Target, the bacterial mRNA interferase RelE/StbE: MDMYEVTLSKAAKKSIENLPMVDRKKLNRLIDSLKTTGPMQPSFRNFSKLGKDTYHCHLSYSWVACWRNENGTLTIEVYYVGSREKAPY

Starting nanobody (VHH): EVQLVESGGGLVQPGGSLRLSCAASGFSISDYLMGWFRQAPGQEREFVALIAADGRYTDYSDSARGRFTISRDNAKNTVYLQMNSLKPEDTGVYFCAASDGLNGRRPEAYKYWGQGTQVTVSS

In silico complex, binder last:
């Protein structure tokens, strides 16, 4: 049962097309977990709360996902999926 | 009202160490990603280090990695930069800054800035 609506930014959707299969599978698990349990995902690799409403984890050594959840809402936006080097944090 | 005040800069010989402090007032750093930048005369501000709001993630420029350590003490509302093995190219004004967690390597992502503290590395 999904408690949260998870959306992806246009940029994140495009970046997923270039994601290695292993990292894409991990991203799908992350998205499912975000939908059911919300923005706090401490079981995912290198999970951290970056700022007030922003979070990230590593899908692998080279690839990261970033998301936001405005306090008091049941919506989460995955706004970055991509290389650790170019991450927006 | 909102202030970031850096301290701990000074003149040091190559190979030496300095510890910079950044005391915040008028807001709590606990919800902010914090960063350190530096600027040499005639240059743009250069990213040095960042630390996530919960302190669990840090990142460094290539030049800082392995020599500098960023840390935070939310109870004291203060961020630190421990700088070891200093080199002449580390000379510059060091700025502390606070961000909402987006694009933290870029100066444009930072909402609040300190006035800076001078670090000079010279023999």

The site took in the target's Phe47 to Lys52 loop, strand residues Thr54, His56, Arg68 and Tyr79, and the C-terminal stretch from Arg84 to Tyr89. At the start, the binder's CDR2 ran along that loop, CDR1 met its two lysines, and CDR3 reached the strands and the C-terminal tail. Numbering is sequential along each chain and follows no antibody scheme.

Every structure and binding outcome here came from computation, and nothing was measured. Each variant was built on the best design up to that point, which I'll call the parent.

The first variant combined Tyr57 to Lys with Asn103 to Ser. In CDR2, Tyr57 had rested against the target's His56 and Tyr89, while Asn103 in CDR3 had touched target Pro88 and shared a backbone hydrogen bond with it. When introduced into this binder, the pair was predicted to impair binding, and it was dropped. No reliable pose emerged. A charge may have been unwelcome beside two aromatic rings, but either edit could have been responsible.

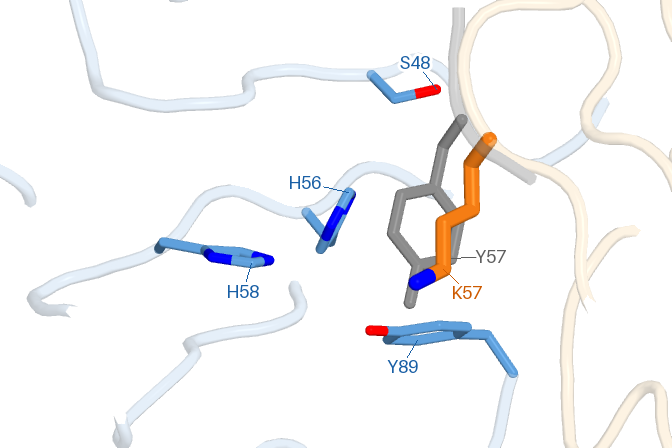
Tyr57 to Lys, with the old side chain in gray, the new one in orange, and target Ser48, His56, His58 and Tyr89 in blue. Here and below, any dashes link polar atoms that lie close in one sampled model; only those that persist from model to model count as bonds in the text.

Next came Asp31 to Glu with Tyr57 to Leu. Asp31 in CDR1 had formed a salt bridge with target Lys49 and both touched and backbone-bonded to Lys52, and Tyr57 had lain on target His56 and Tyr89. These edits were expected to raise affinity, and the variant became the parent. Glu31 kept the salt bridge and backbone bond but lost the packing, while Leu57 added target Leu50 to the tyrosine's partners. Target Tyr89 also gained packing from the binder's own Leu50 and backbone bonds from its Asn103 and Gly104. The smaller leucine may have let the tail settle closer, though the edits weren't tested separately.

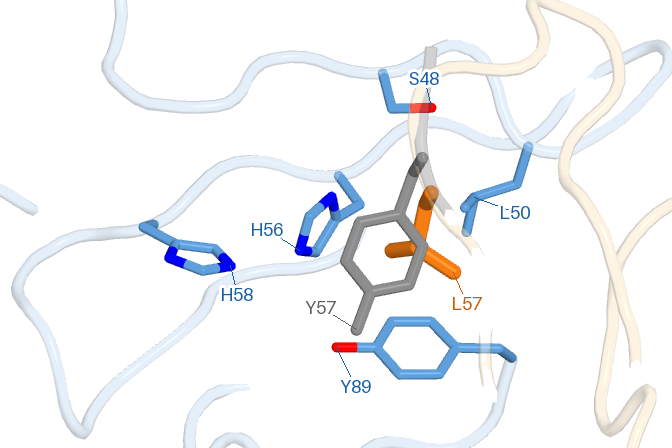
Tyr57 to Leu, with target Ser48, Leu50, His56, His58 and Tyr89.

Arg105 to Lys changed a CDR3 residue that had hydrogen-bonded to the backbone of target Ala87 and leaned on Tyr89. For this variant, expected binding was on par with the parent's, so the parent stayed. Lys105 made only a backbone bond to target Tyr89, which lost its contacts with binder Leu50 and Asn103. Keeping a long, positive side chain near the target's C-terminus may have been enough.

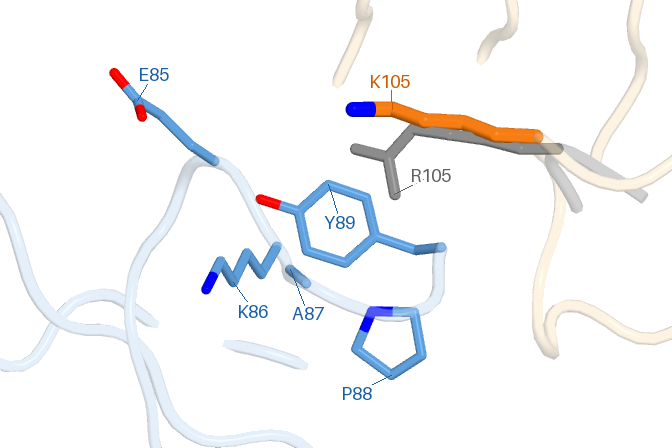
Arg105 to Lys, beside the target stretch from Glu85 to Tyr89.

Ala52 to Met was paired with Leu102 to Met. Ala52 in CDR2 had sat against target Leu50, and Leu102 in CDR3 against target Tyr79. With both methionines, predicted binding came out far weaker than the parent's, and the binder couldn't be placed with confidence. An alanine already in contact often leaves little room for a longer side chain, so crowding at 52 was one plausible cause.

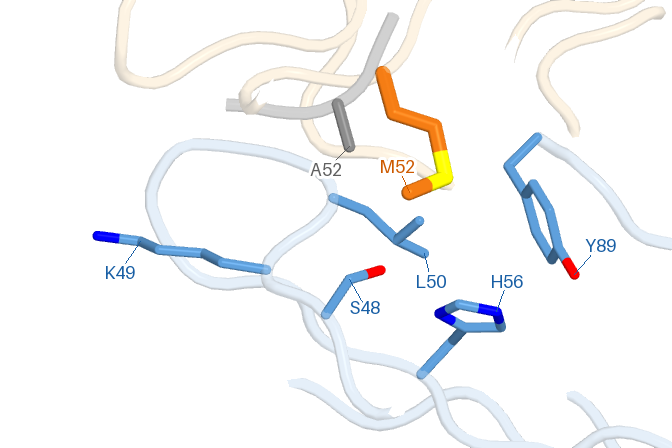
Ala52 to Met, with target Ser48, Lys49, Leu50, His56 and Tyr89.

Ala52 to Tyr and Leu102 to Glu altered the same contacts, with target Leu50 and Tyr79 respectively. Together they were predicted to impair binding severely. There was no trustworthy pose to inspect, but a ring may not have fitted at 52, and a carboxylate at 102 may have paid to shed water against an aromatic surface.

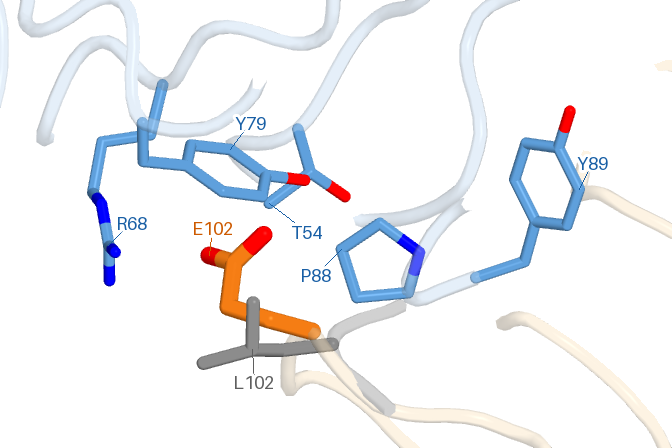
Leu102 to Glu, laid onto the parent's pose, with target Thr54, Arg68, Tyr79, Pro88 and Tyr89.

Another variant carried Asp54 to Gln and Asn103 to Gly. Asp54 in CDR2 had nestled against target Ser48 and Lys49, hydrogen-bonding to the serine and to the lysine's backbone. Asn103 had made backbone bonds to target Pro88 and Tyr89. The edits were expected to lower affinity sharply, and the pose was uncertain. Glutamine could have overshot the short aspartate's bonding geometry, while glycine could have loosened CDR3.

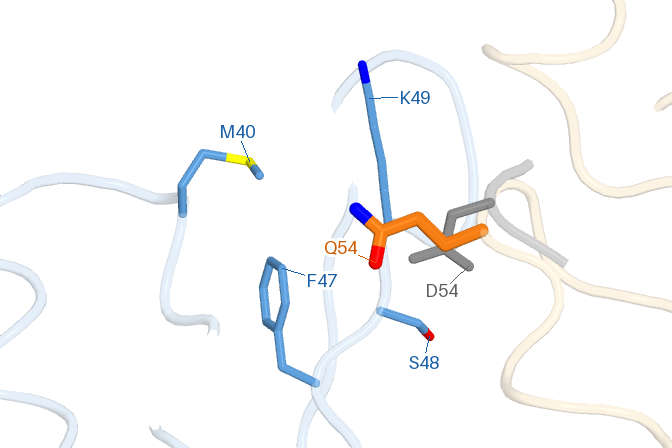
Asp54 to Gln, with target Met40, Phe47, Ser48 and Lys49.

Asp100 to Asn removed the charge from a CDR3 residue whose backbone had bonded to target Thr54. Expected binding matched the parent's, and the edit wasn't kept. Asn100 had no persistent target contact, which suggested that neither the charge nor that bond contributed much.

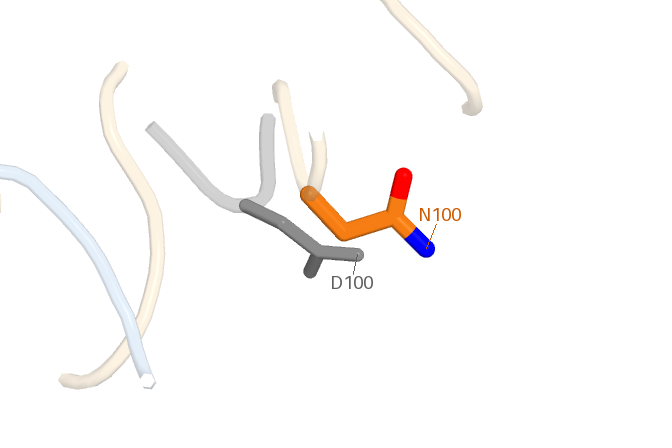
Asp100 to Asn, with no target residue near enough to draw.

Asp100 to His then came with Asn103 to Met, at positions whose backbones had bonded to target Thr54 and to target Pro88 and Tyr89, respectively. With these edits, computed binding came out much weaker than the parent's, with no dependable pose. Side chains shape a loop even when its backbone does the bonding, so either replacement might have distorted CDR3.

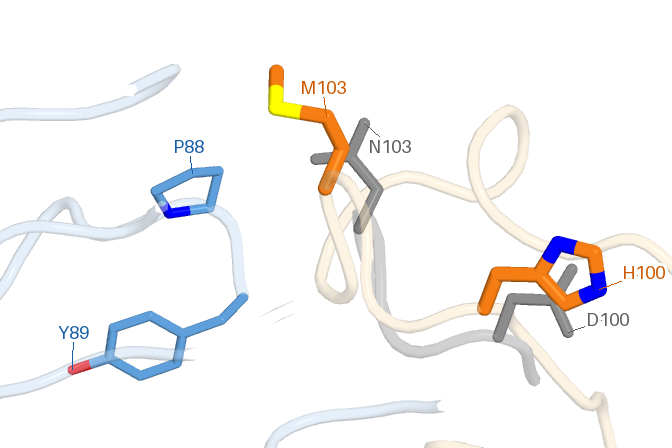
Asn103 to Met and Asp100 to His, with target Pro88 and Tyr89.

Leu57 to Ile swapped in an isomer where leucine had touched target Leu50, His56 and Tyr89. On its own, this edit was predicted to impair binding greatly, and it left no convincing pose. Since the two residues match in size and are both hydrophobic, shape was the likely issue. Isoleucine branches at the beta carbon, putting its bulk next to the backbone.

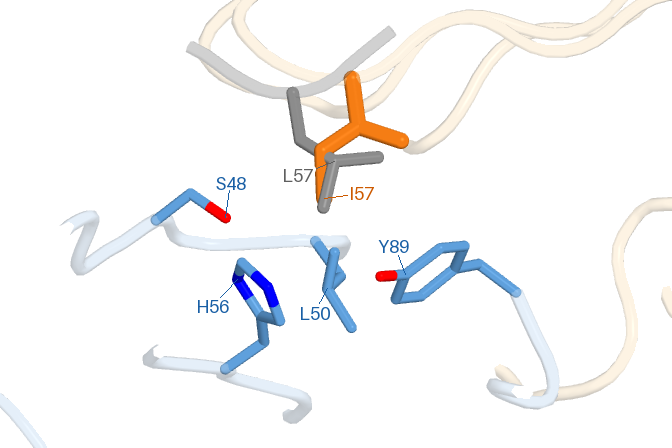
Leu57 to Ile, with target Ser48, Leu50, His56 and Tyr89.

Ala52 to Phe and Ala53 to Phe changed neighbors in CDR2. Ala52 had contacted target Leu50, while Ala53 had lain against target Gly51 and made backbone bonds to Lys49 and Leu50. The double edit was expected to lower affinity by a wide margin. No pose was reliable, but backbone pairing needs the chains close together, and two added rings probably held them apart.

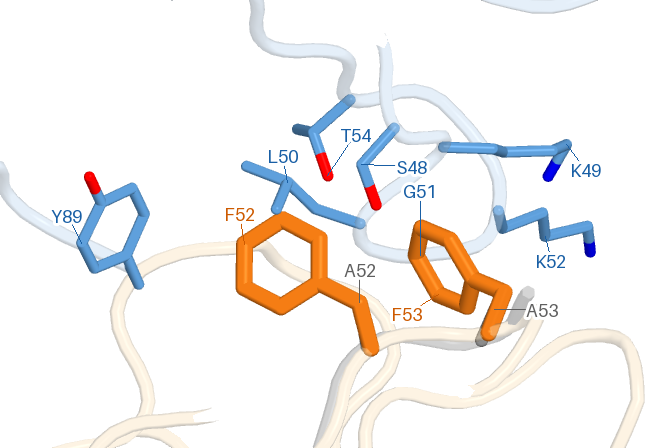
Ala52 to Phe and Ala53 to Phe, laid onto the parent's pose, with target Ser48 through Lys52, Thr54 and Tyr89.

Arg105 to Gly removed the side chain that had reached target Ala87 and Tyr89. For this variant, expected binding was weaker than the parent's. Gly105 made a backbone bond to target Tyr89, binder Gly104 gained one to Pro88, and binder Asn103 lost its bond to Tyr89. Lysine had given up the same arginine contacts without penalty, so lost charge or added flexibility seemed the better explanation.

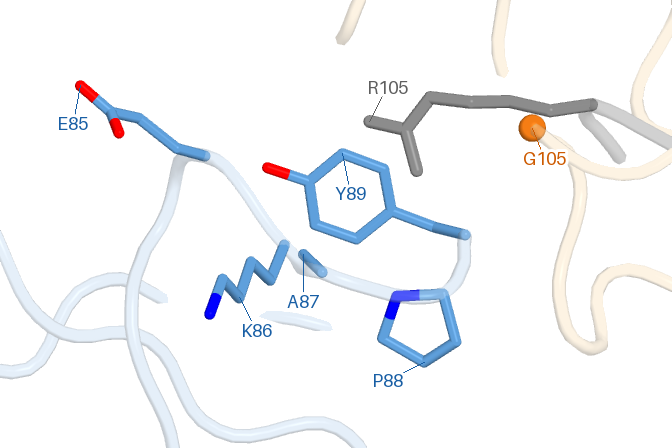
Arg105 to Gly, with target Glu85, Lys86, Ala87, Pro88 and Tyr89.

Leu102 to Asp was combined with Arg105 to Tyr. The leucine had rested on target Tyr79, and the arginine had engaged target Ala87 and Tyr89. With this pair, predicted binding came out far below the parent's, and the complex couldn't be modelled confidently. The edits removed a hydrophobic contact and made CDR3 more negative near target Glu85, either of which might have hurt.

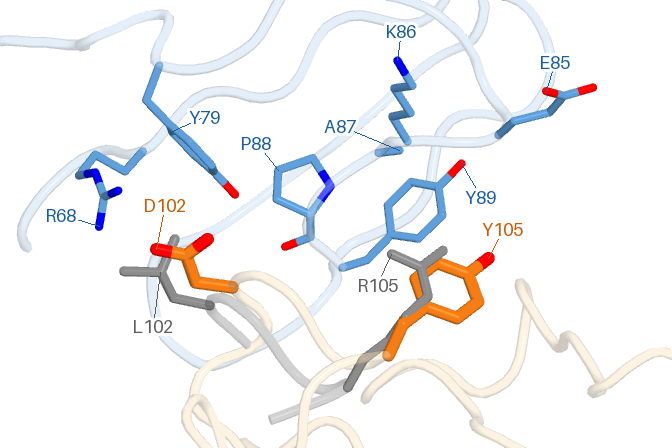
Arg105 to Tyr and Leu102 to Asp, with target Arg68, Tyr79 and Glu85 through Tyr89.

Gly101 to Ser added a small side chain where the CDR3 backbone had bonded to target Thr54. Introduced into the parent, it was predicted to impair binding. Ser101 held no stable target contact, and binder Asn103 lost its backbone bond to target Tyr89. Glycine allows backbone angles that other residues resist, and the loop may have relied on that.

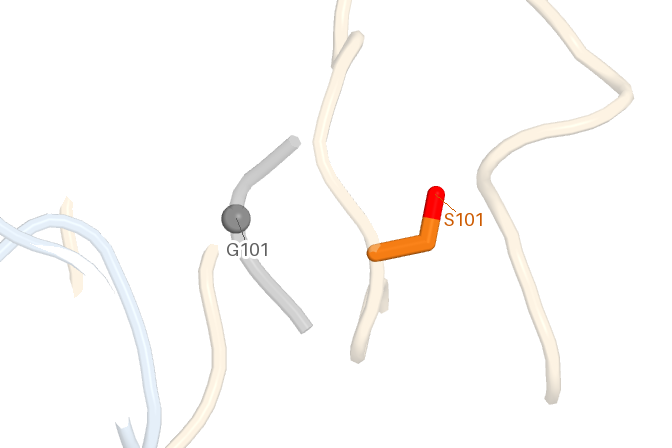
Gly101 to Ser, with the parent laid onto the variant's pose and no target residue near enough to draw.

Leu102 to Val shortened the side chain that had lain against target Tyr79. This edit was expected to raise affinity, and it was carried forward into a new parent. Val102 only grazed target Thr54, Arg68, Tyr79, Pro88 and Tyr89, so the contacts didn't explain the gain. A compact hydrophobic residue may simply have been easier to fit between the target's strands and tail.

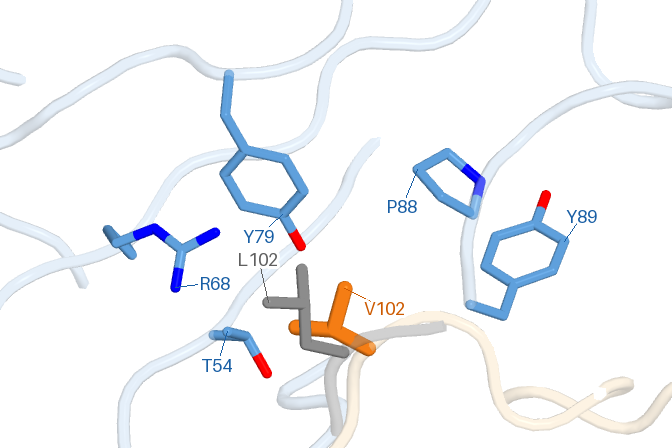
Leu102 to Val, with target Thr54, Arg68, Tyr79, Pro88 and Tyr89.

Leu33 to Met changed a CDR1 residue that had just brushed target Leu50, Gly51 and Tyr89. Expected binding was level with the parent's, and leucine stayed. Met33 did pack against target Leu50 and Tyr89, but the cost of ordering a more flexible side chain may have offset the closer contact.

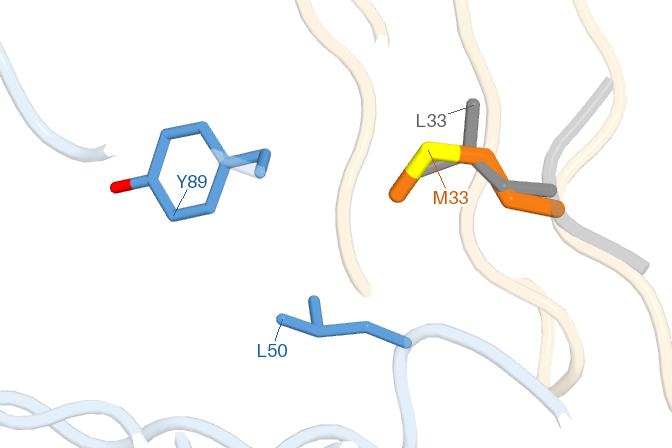
Leu33 to Met, with target Leu50 and Tyr89.

Leu57 to Val trimmed a residue that, in this parent, had touched target His56 and Tyr89. With valine, modelled binding came out weaker than the parent's. Val57 contacted target Leu50 and Tyr89 but no longer His56. Taken with the isoleucine result, this suggested that beta-branched side chains suited the spot poorly.

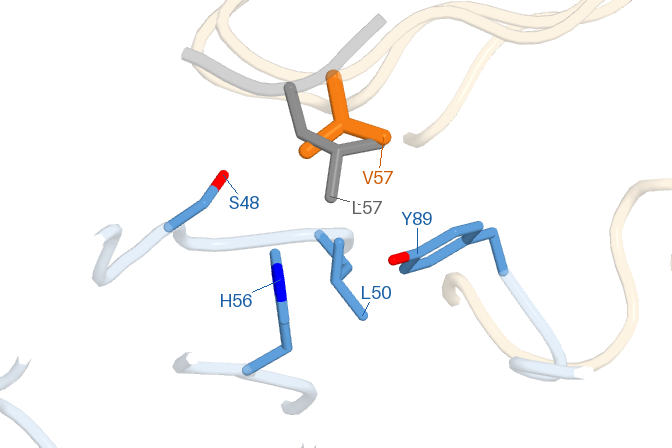
Leu57 to Val, with target Ser48, Leu50, His56 and Tyr89.

Ala109 to Gly took a methyl group from a CDR3 residue with no lasting target contact. When introduced into this binder, it was predicted to improve binding, and it was kept. Gly109 had no steady contact either, but binder Arg105 gained hydrogen bonds to the backbones of target Arg84 and Glu85, and binder Glu31 now packed against target Lys52. The effect was probably indirect, with glycine letting CDR3 adjust its shape.

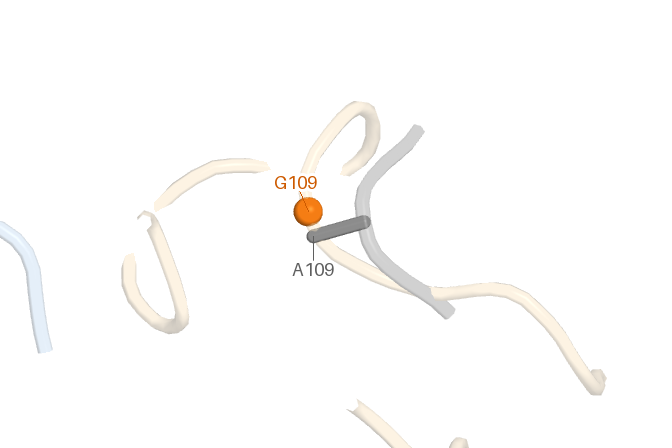
Ala109 to Gly, with no target residue near enough to draw.

The best design overall therefore carried Asp31 to Glu, Tyr57 to Leu, Leu102 to Val and Ala109 to Gly. It was predicted to bind far better than the starting nanobody, with moderate confidence in the modelled interface.

Final sequence: EVQLVESGGGLVQPGGSLRLSCAASGFSISEYLMGWFRQAPGQEREFVALIAADGRLTDYSDSARGRFTISRDNAKNTVYLQMNSLKPEDTGVYFCAASDGVNGRRPEGYKYWGQGTQVTVSS

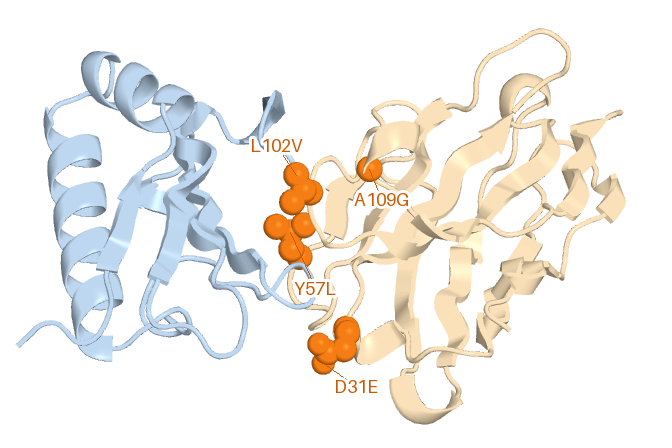
The whole final complex, with the target in pale blue, the binder in pale orange, and side chains that differ from the start as orange spheres.

For this target, the predictions favored a binder that laid its backbone against two stretches. In CDR2, Ala52, Ala53 and Asp54 held the target's Ser48 to Gly51 segment with small side chains and a short hydrogen-bonding acid. In CDR3, Asn103, Gly104 and Arg105 held the target's tail, with a long, positive residue preferred at 105. Binder Glu31 sat against target Lys52, although its salt bridge was absent from the final model.

Around those contacts, the predictions favored hydrophobic residues of a particular shape: leucine at binder position 57 against target His56 and Tyr89, and valine at 102, which ended up against target Tyr79. They also favored glycine at binder positions 101 and 109, and tolerated methionine at 33 and asparagine at 100.

The clearest things to avoid in the binder were beta branching at 57, serine at 101 and glycine at 105. Bulk at 52 and 53, acids at 102, and replacements for Asp54 or Asn103 were also predicted to fare badly, but only in paired edits, so those warnings were less certain.